Mutating a nanobody against the cobalamin biosynthesis protein CbiX

The target was the bacterial cobalamin biosynthesis protein CbiX: MDSKKTIKEKIGLLIIDHGSRKREANHMLFEIVKLVRSIKPDLIIYGAHMELAVPTIEDGIKWCIKNGATHIIAHPYMLSPGRHAKEDIPRMINTIVSKKSNITYEVTDPLGVDTRIAELVLKRSGF

The starting nanobody, numbered sequentially along its chain, was: DVQLQASGGGSVQAGGSLRLSCVASQNLSDDYTLGWYRQVPGSQRERVALIRGDLLVYAGSVEGRFTISRDNAKNSIYLQMNNLKPEDSAVYYCRAMGAGSYWGQGTQVTVSS

A model of the two together, with the target as the first chain:
Amino acid sequence: MDSKKTIKEKIGLLIIDHGSRKREANHMLFEIVKLVRSIKPDLIIYGAHMELAVPTIEDGIKWCIKNGATHIIAHPYMLSPGRHAKEDIPRMINTIVSKKSNITYEVTDPLGVDTRIAELVLKRSGF
Amino acid sequence: DVQLQASGGGSVQAGGSLRLSCVASQNLSDDYTLGWYRQVPGSQRERVALIRGDLLVYAGSVEGRFTISRDNAKNSIYLQMNNLKPEDSAVYYCRAMGAGSYWGQGTQVTVSS
């Protein structure tokens, strides 16, 4: 039986931080979600934490799928490419997605180096 | 550690066709998401087509013109590109995402008017 299925691409962006025991730190991720949504209002976007808080990465993936996503773009909300961004997040997402038959995913680089980050550093430093 | 080798790029006139190939150094399970991305200088790499098991996903700009396929016996994925347009000119990269994430070398596709 030929079961090949072409599905309509619907992007869900999941931004993922480490998670914190401090509620205000976890809330800050969702302030970023809100800002991204204000820039791109039709984007399916949510946040998730690797550990220590809800929503978890699994919760975030489920949320995106429930809201119509067929392709998950996972963004490590971190400054640099460390073990979490390069290994842990990809592995965690692969584990969750391997159990689902109707979605694809990719993991982006973390925030890294960008002129806009350099400008923010100057602004925060009083220049 | 998985190595990916992309090939099949070249120059073609608008309306023409090319077939890209990407060979993996080992078998990849069906839960890997495999695919093709492309990049023009000065722009971010963009997603073109993905395959995971029997699931196929295309960018809107290539839907109906490009077909991704997989041959597990040859550890390969392919991108059949038909009705090529100048805006399809880019370096094309294959990628495997699963327990790890791996990129192939780029292969240049140039479509002239």

Nothing was measured at the bench; all structures and effects on binding were computed predictions.

The first design, I51L in the binder's CDR2, was predicted to be harmless. Ile51 only grazed target Lys4, and leucine made no lasting contact, so little changed at the interface. The starting sequence remained the working design, to be replaced only by a better predicted binder.

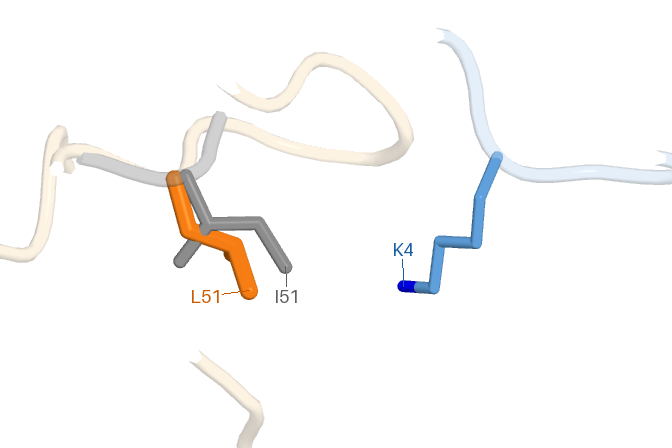
I51L near target Lys4, with the old side chain in gray, the new one in orange and the target's residues in blue. These views use one predicted model apiece and draw its polar contacts as dashes; only those that persist from model to model count as bonds in the text.

D54I, also in CDR2, left predicted binding about the same. Asp54 had hydrogen-bonded to target Ser3 and formed a salt bridge with Lys4. Isoleucine lost these contacts but kept the backbone hydrogen bond to target Lys5, which binder Leu55 now also touched. The charge pair seemed dispensable.

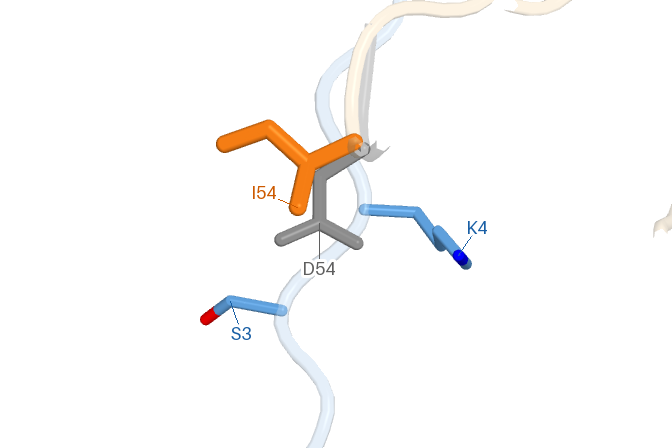
D54I beside target Ser3 and Lys4.

In CDR3, R95V was predicted to be harmless. Arg95 had formed a salt bridge with target Glu106 and a hydrogen bond to the backbone of Val107, whereas valine had no stable partner. The contacts did not explain why this loss cost so little.

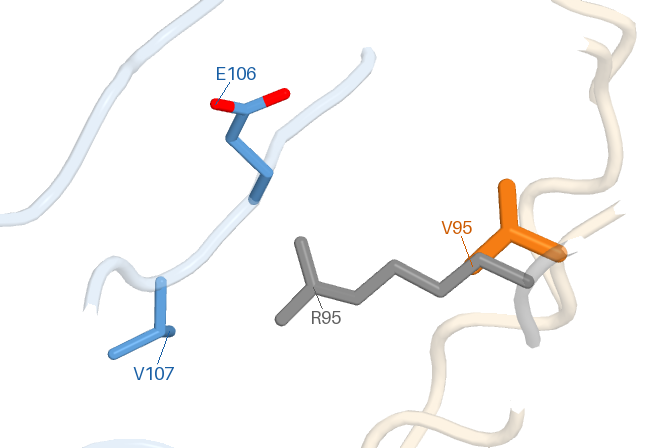
R95V with target Glu106 and Val107.

The CDR2 mutation R52H gave a poorer predicted binder. Arg52 had rested on target Val97 and hydrogen-bonded to the backbone of Val97, Lys100 and Ile103. With histidine, the binder could not be placed reliably. The shorter, mostly neutral side chain probably could not reproduce arginine's network.

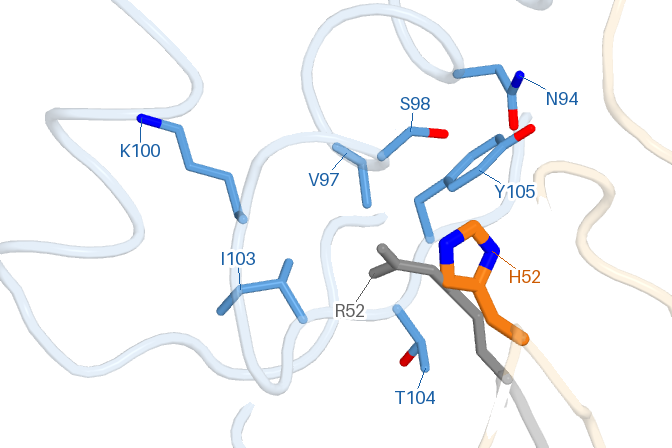
R52H among target residues including Val97, Lys100 and Ile103.

R95Q made neither a better nor a poorer predicted binder. Like valine, glutamine gave up the links to target Glu106 and Val107, although binder Met97 gained contact with Val107. A positive charge was apparently not required at position 95.

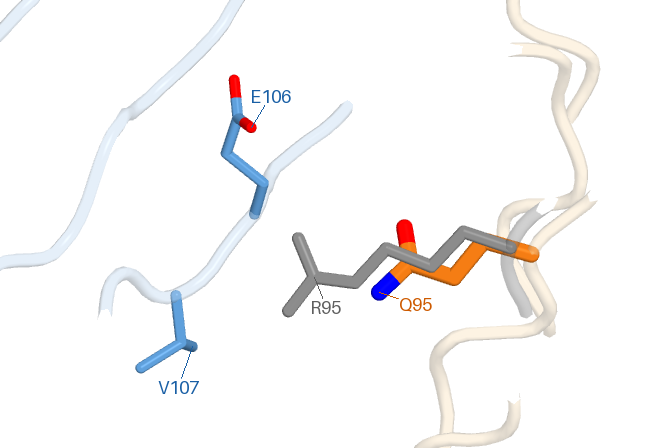
R95Q near target Glu106 and Val107.

A59V, in CDR2, was predicted to be harmless. Alanine and valine both merely brushed target Glu9, so the added hydrophobic bulk seemed to find nothing to cover.

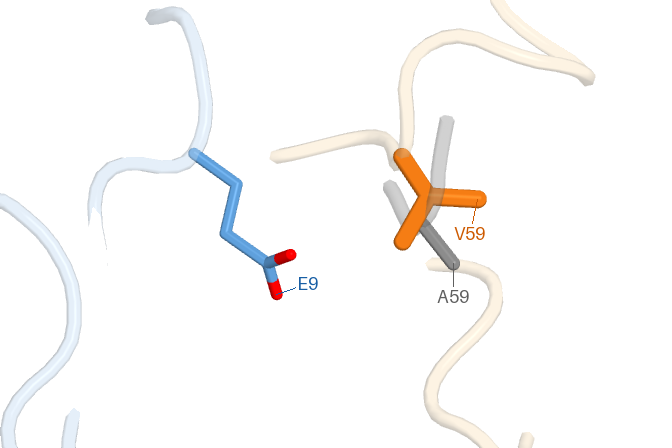
A59V beside target Glu9.

R95E was predicted to be harmful. In place of the complex in which Arg95 paired with target Glu106, the model gave no dependable arrangement. Since neutral valine and glutamine had been tolerated, repulsion between the new glutamate and Glu106 was a likelier cause than the missing salt bridge.

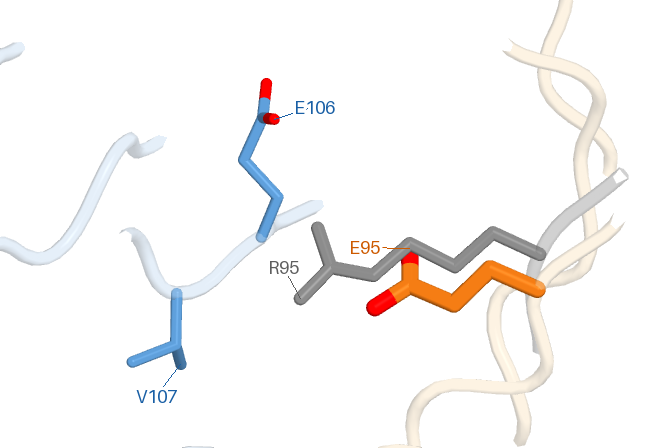
R95E with target Glu106 and Val107.

The design carrying A99V in CDR3 was a comparable predicted binder. Ala99 had only just reached Asn94 on a target helix, and valine skimmed that residue, Pro90 and Arg91 without settling against them. The working design was still the starting sequence.

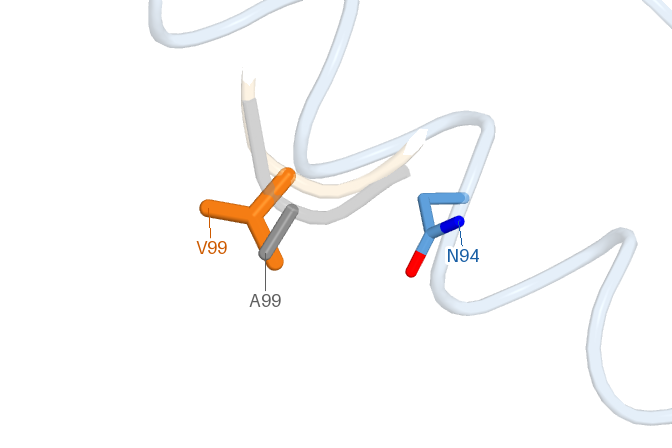
A99V near target Asn94.

L50F, in CDR2, produced a far better predicted binder and became the working design. Leu50 had lain against target His71, and the phenylalanine ring extended this contact to Thr104. Binder Tyr58 gained backbone hydrogen bonds with target Ile7 and Glu9, while the binder's framework residue Arg47 moved from target His71 to Ile11 and lost its salt bridge with Glu106. The broad ring plausibly filled the space over the target's strands and helped the backbones pair further.

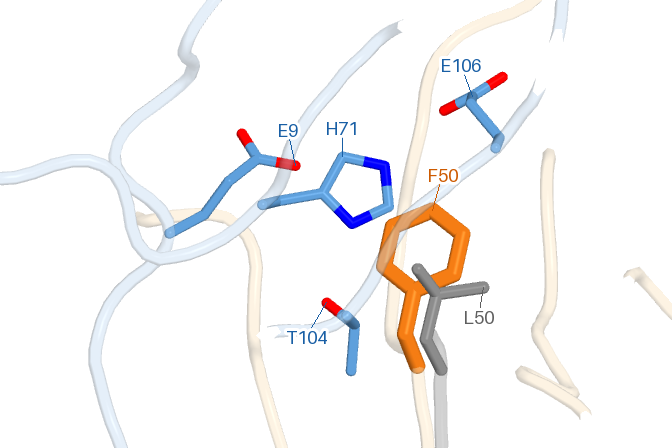
L50F with target Glu9, His71, Thr104 and Glu106.

On this background, the CDR2 mutation L55S was predicted to be harmful. Leu55 had nestled among target Lys5, Ile7, Asn102, Ile103 and Thor104. Serine reached only Asn102, hydrogen-bonding to its backbone, and binder Tyr58 lost its new backbone bonds. Fresh contacts from binder Leu56 and Met97 apparently could not make up for removing a well-enclosed hydrophobic side chain.

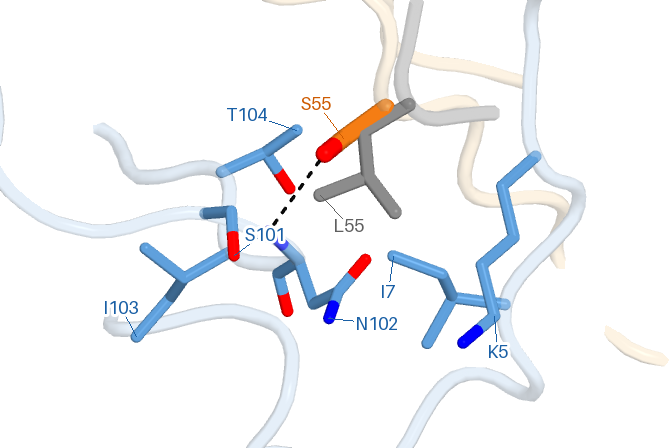
L55S among target Lys5, Ile7 and Ser101 through Thr104.

A far poorer predicted binder resulted from R52P. Proline had no means of donating arginine's hydrogen bonds to the backbone of target Val97, Lys100 and Ile103, and its ring may also have distorted CDR2. As with histidine, the modelled complex was too uncertain to interpret.

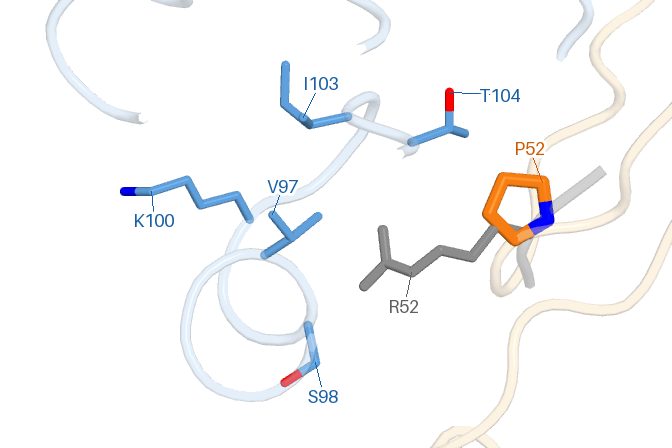
R52P near target Val97, Ser98, Lys100, Ile103 and Thor104.

F50S was predicted to be very harmful. Serine still touched target Thr104 but lost His71, and binder Tyr58 lost its backbone bond to target Ile7. Binder Arg47 recovered its contact with target His71 and its salt bridge with Glu106, without rescuing the design. Taken together, serine, leucine and phenylalanine suggested that position 50 needed hydrophobic bulk.

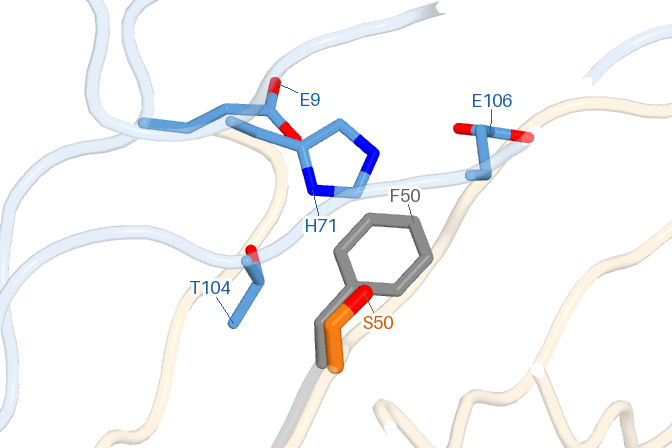
F50S with target Glu9, His71, Thr104 and Glu106.

A99P was predicted to be helpful, making L50F+A99P the working design. Where alanine had scarcely met target Asn94, proline sat against it. Its compact ring may have fitted the helix surface in a way valine had not, and may also have stiffened CDR3 in a suitable shape.

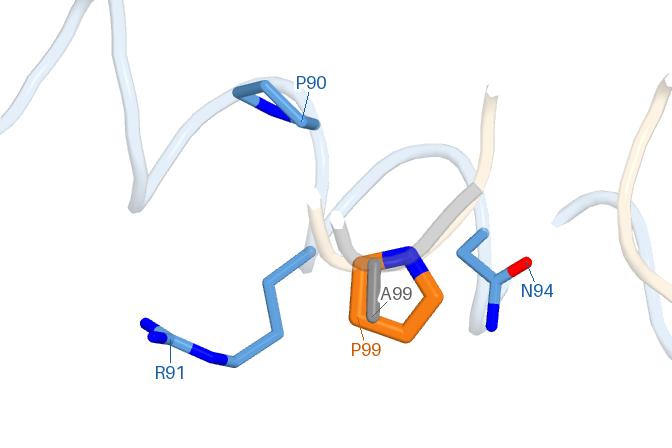
A99P beside target Pro90, Arg91 and Asn94.

With R95W, the design was a far poorer predicted binder. Tryptophan lay against target Glu106 but made neither the salt bridge nor the hydrogen bond to Val107. In the binder's framework, Tyr37 lost its packing against target Glu106, and Arg47 its contact with target Ile73. Smaller neutral residues had been tolerated in the starting sequence, so the bulky ring probably crowded its neighbors.

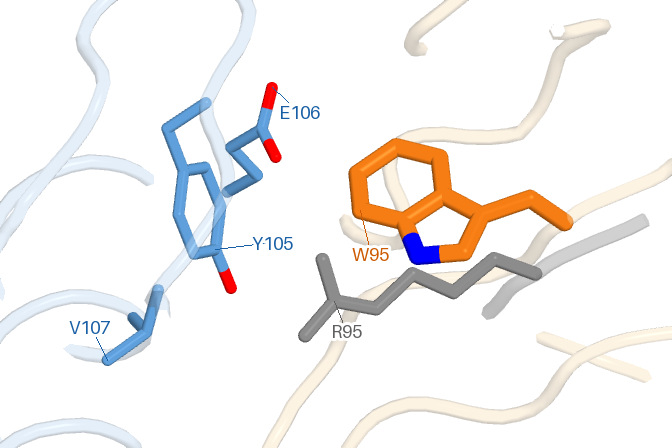
R95W with target Tyr105, Glu106 and Val107.

L56Y, in CDR2, was predicted to be harmless and was not kept. Tyrosine preserved leucine's contact with target Lys4 and its backbone bonds to Lys5 and Ile7, and also reached Thr6. Binder Arg52 switched a backbone partner from target Lys100 to Ser101, and binder Asp54 touched target Ser3. Position 56 seemed to act mainly through its backbone.

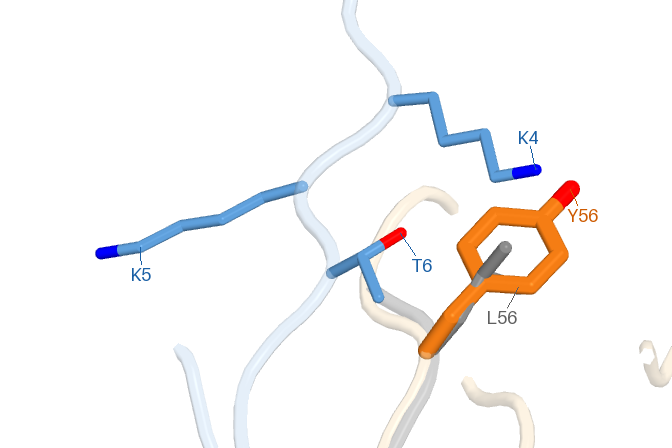
L56Y alongside target Lys4, Lys5 and Thr6.

Predicted binding hardly changed with D54Q, which was also set aside. Glutamine lost aspartate's packing and salt bridge with target Lys4 while retaining the backbone bond to Lys5. As with isoleucine, the result suggested that this side chain contributed little.

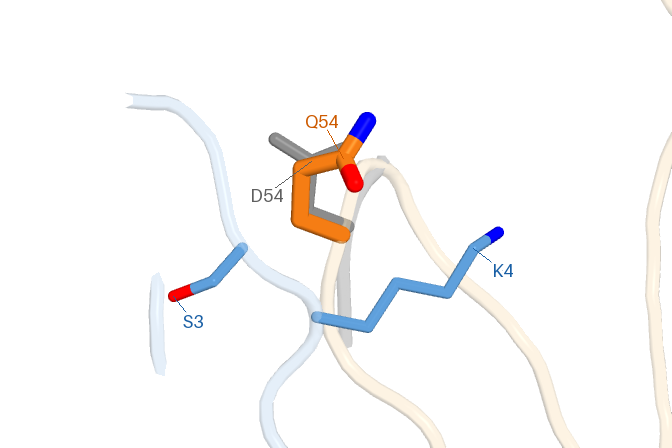
D54Q beside target Ser3 and Lys4.

P99R gave a poorer predicted binder. Proline's contact with target Asn94 disappeared, and the new arginine came close to target Arg91. Repulsion between the positive charges was a likely cause, perhaps together with a more flexible loop.

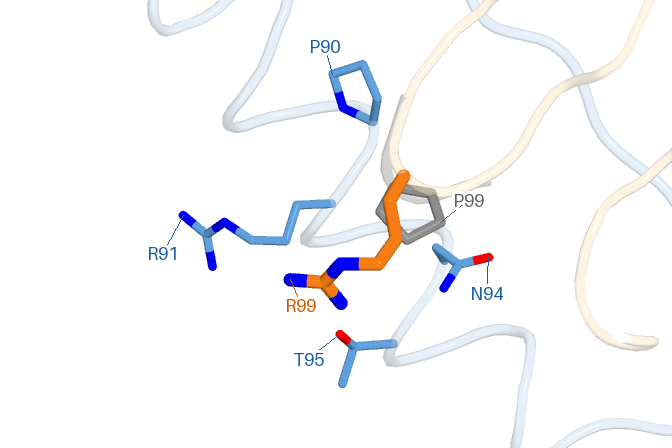
P99R near target Pro90, Arg91, Asn94 and Thr95.

The CDR3 mutation M97Q was predicted to be helpful and joined the working design. Met97 had touched target Pro90, Tyr105, Glu106 and Val107. Glutamine kept all but Pro90 and added a hydrogen bond to the backbone of Val107, although binder Gly98 lost its hydrogen bond to target Tyr105. An amide of similar length to methionine apparently suited this strand because it could both lie along it and satisfy a backbone polar group.

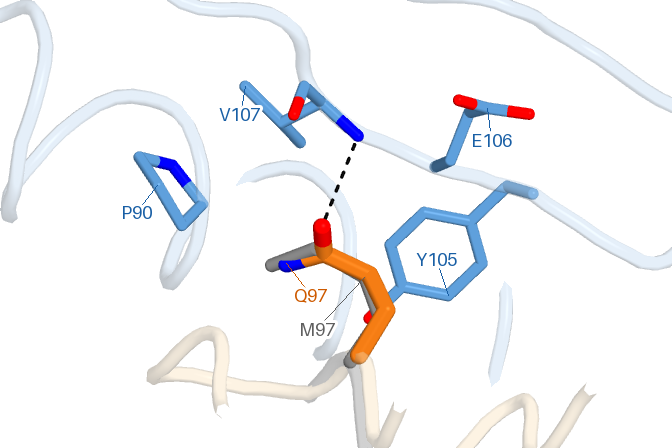
M97Q with target Pro90, Tyr105, Glu106 and Val107.

V57A, in CDR2, was predicted to be very harmful. Val57 had fitted against target Ile7, Glu9 and Thor104, but alanine reached only Ile7, and binder Tyr58 lost its backbone bond to that residue. Valine's branched side chain probably filled a gap and supported the adjacent backbone pairing.

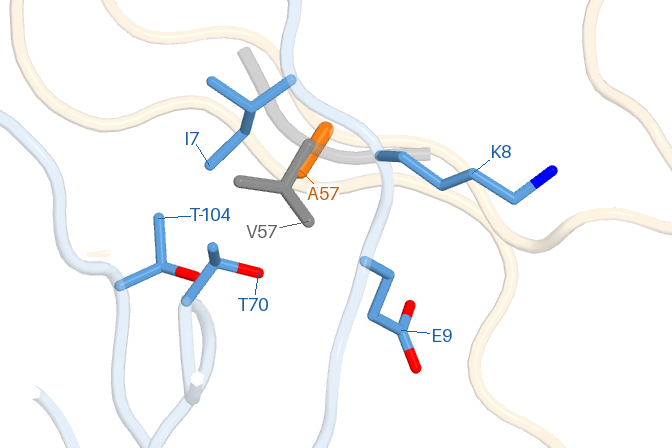
V57A among target Ile7, Lys8, Glu9, Thr70 and Thr104.

The best design overall was L50F+M97Q+A99P, a far better predicted binder than the starting nanobody, with a confidently modelled interface.

Its sequence was: DVQLQASGGGSVQAGGSLRLSCVASQNLSDDYTLGWYRQVPGSQRERVAFIRGDLLVYAGSVEGRFTISRDNAKNSIYLQMNNLKPEDSAVYYCRAQGPGSYWGQGTQVTVSS

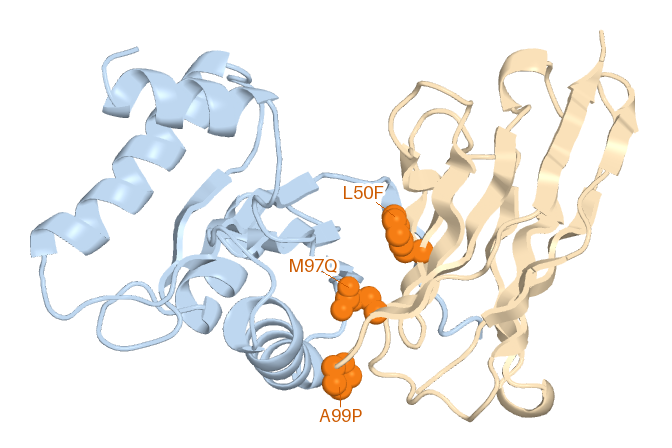
The final complex, with the target in pale blue, the binder in pale orange and the side chains changed by L50F+M97Q+A99P as orange spheres.

The predictions favored a binder whose CDR2 backbone, at positions 54, 56 and 58, paired with the target strand from Lys5 to Glu9. Hydrophobic side chains appeared to support that pairing: an aromatic ring at 50 over target His71 and Thor104, leucine at 55 and valine at 57. Position 52 called for arginine to hydrogen-bond to the target backbone. In CDR3, the preferred residues were glutamine at 97, bonding to target Val107, and proline at 99, against target Asn94. Binder positions 51, 54, 56 and 59 tolerated the mutations tried, and 95 accepted valine or glutamine in place of arginine. The changes to avoid, by these predictions, were shrinking the side chains at 50, 55 or 57, replacing Arg52, putting a negative charge or a bulky ring at 95 beside target Glu106, and placing a positive charge at 99 near target Arg91.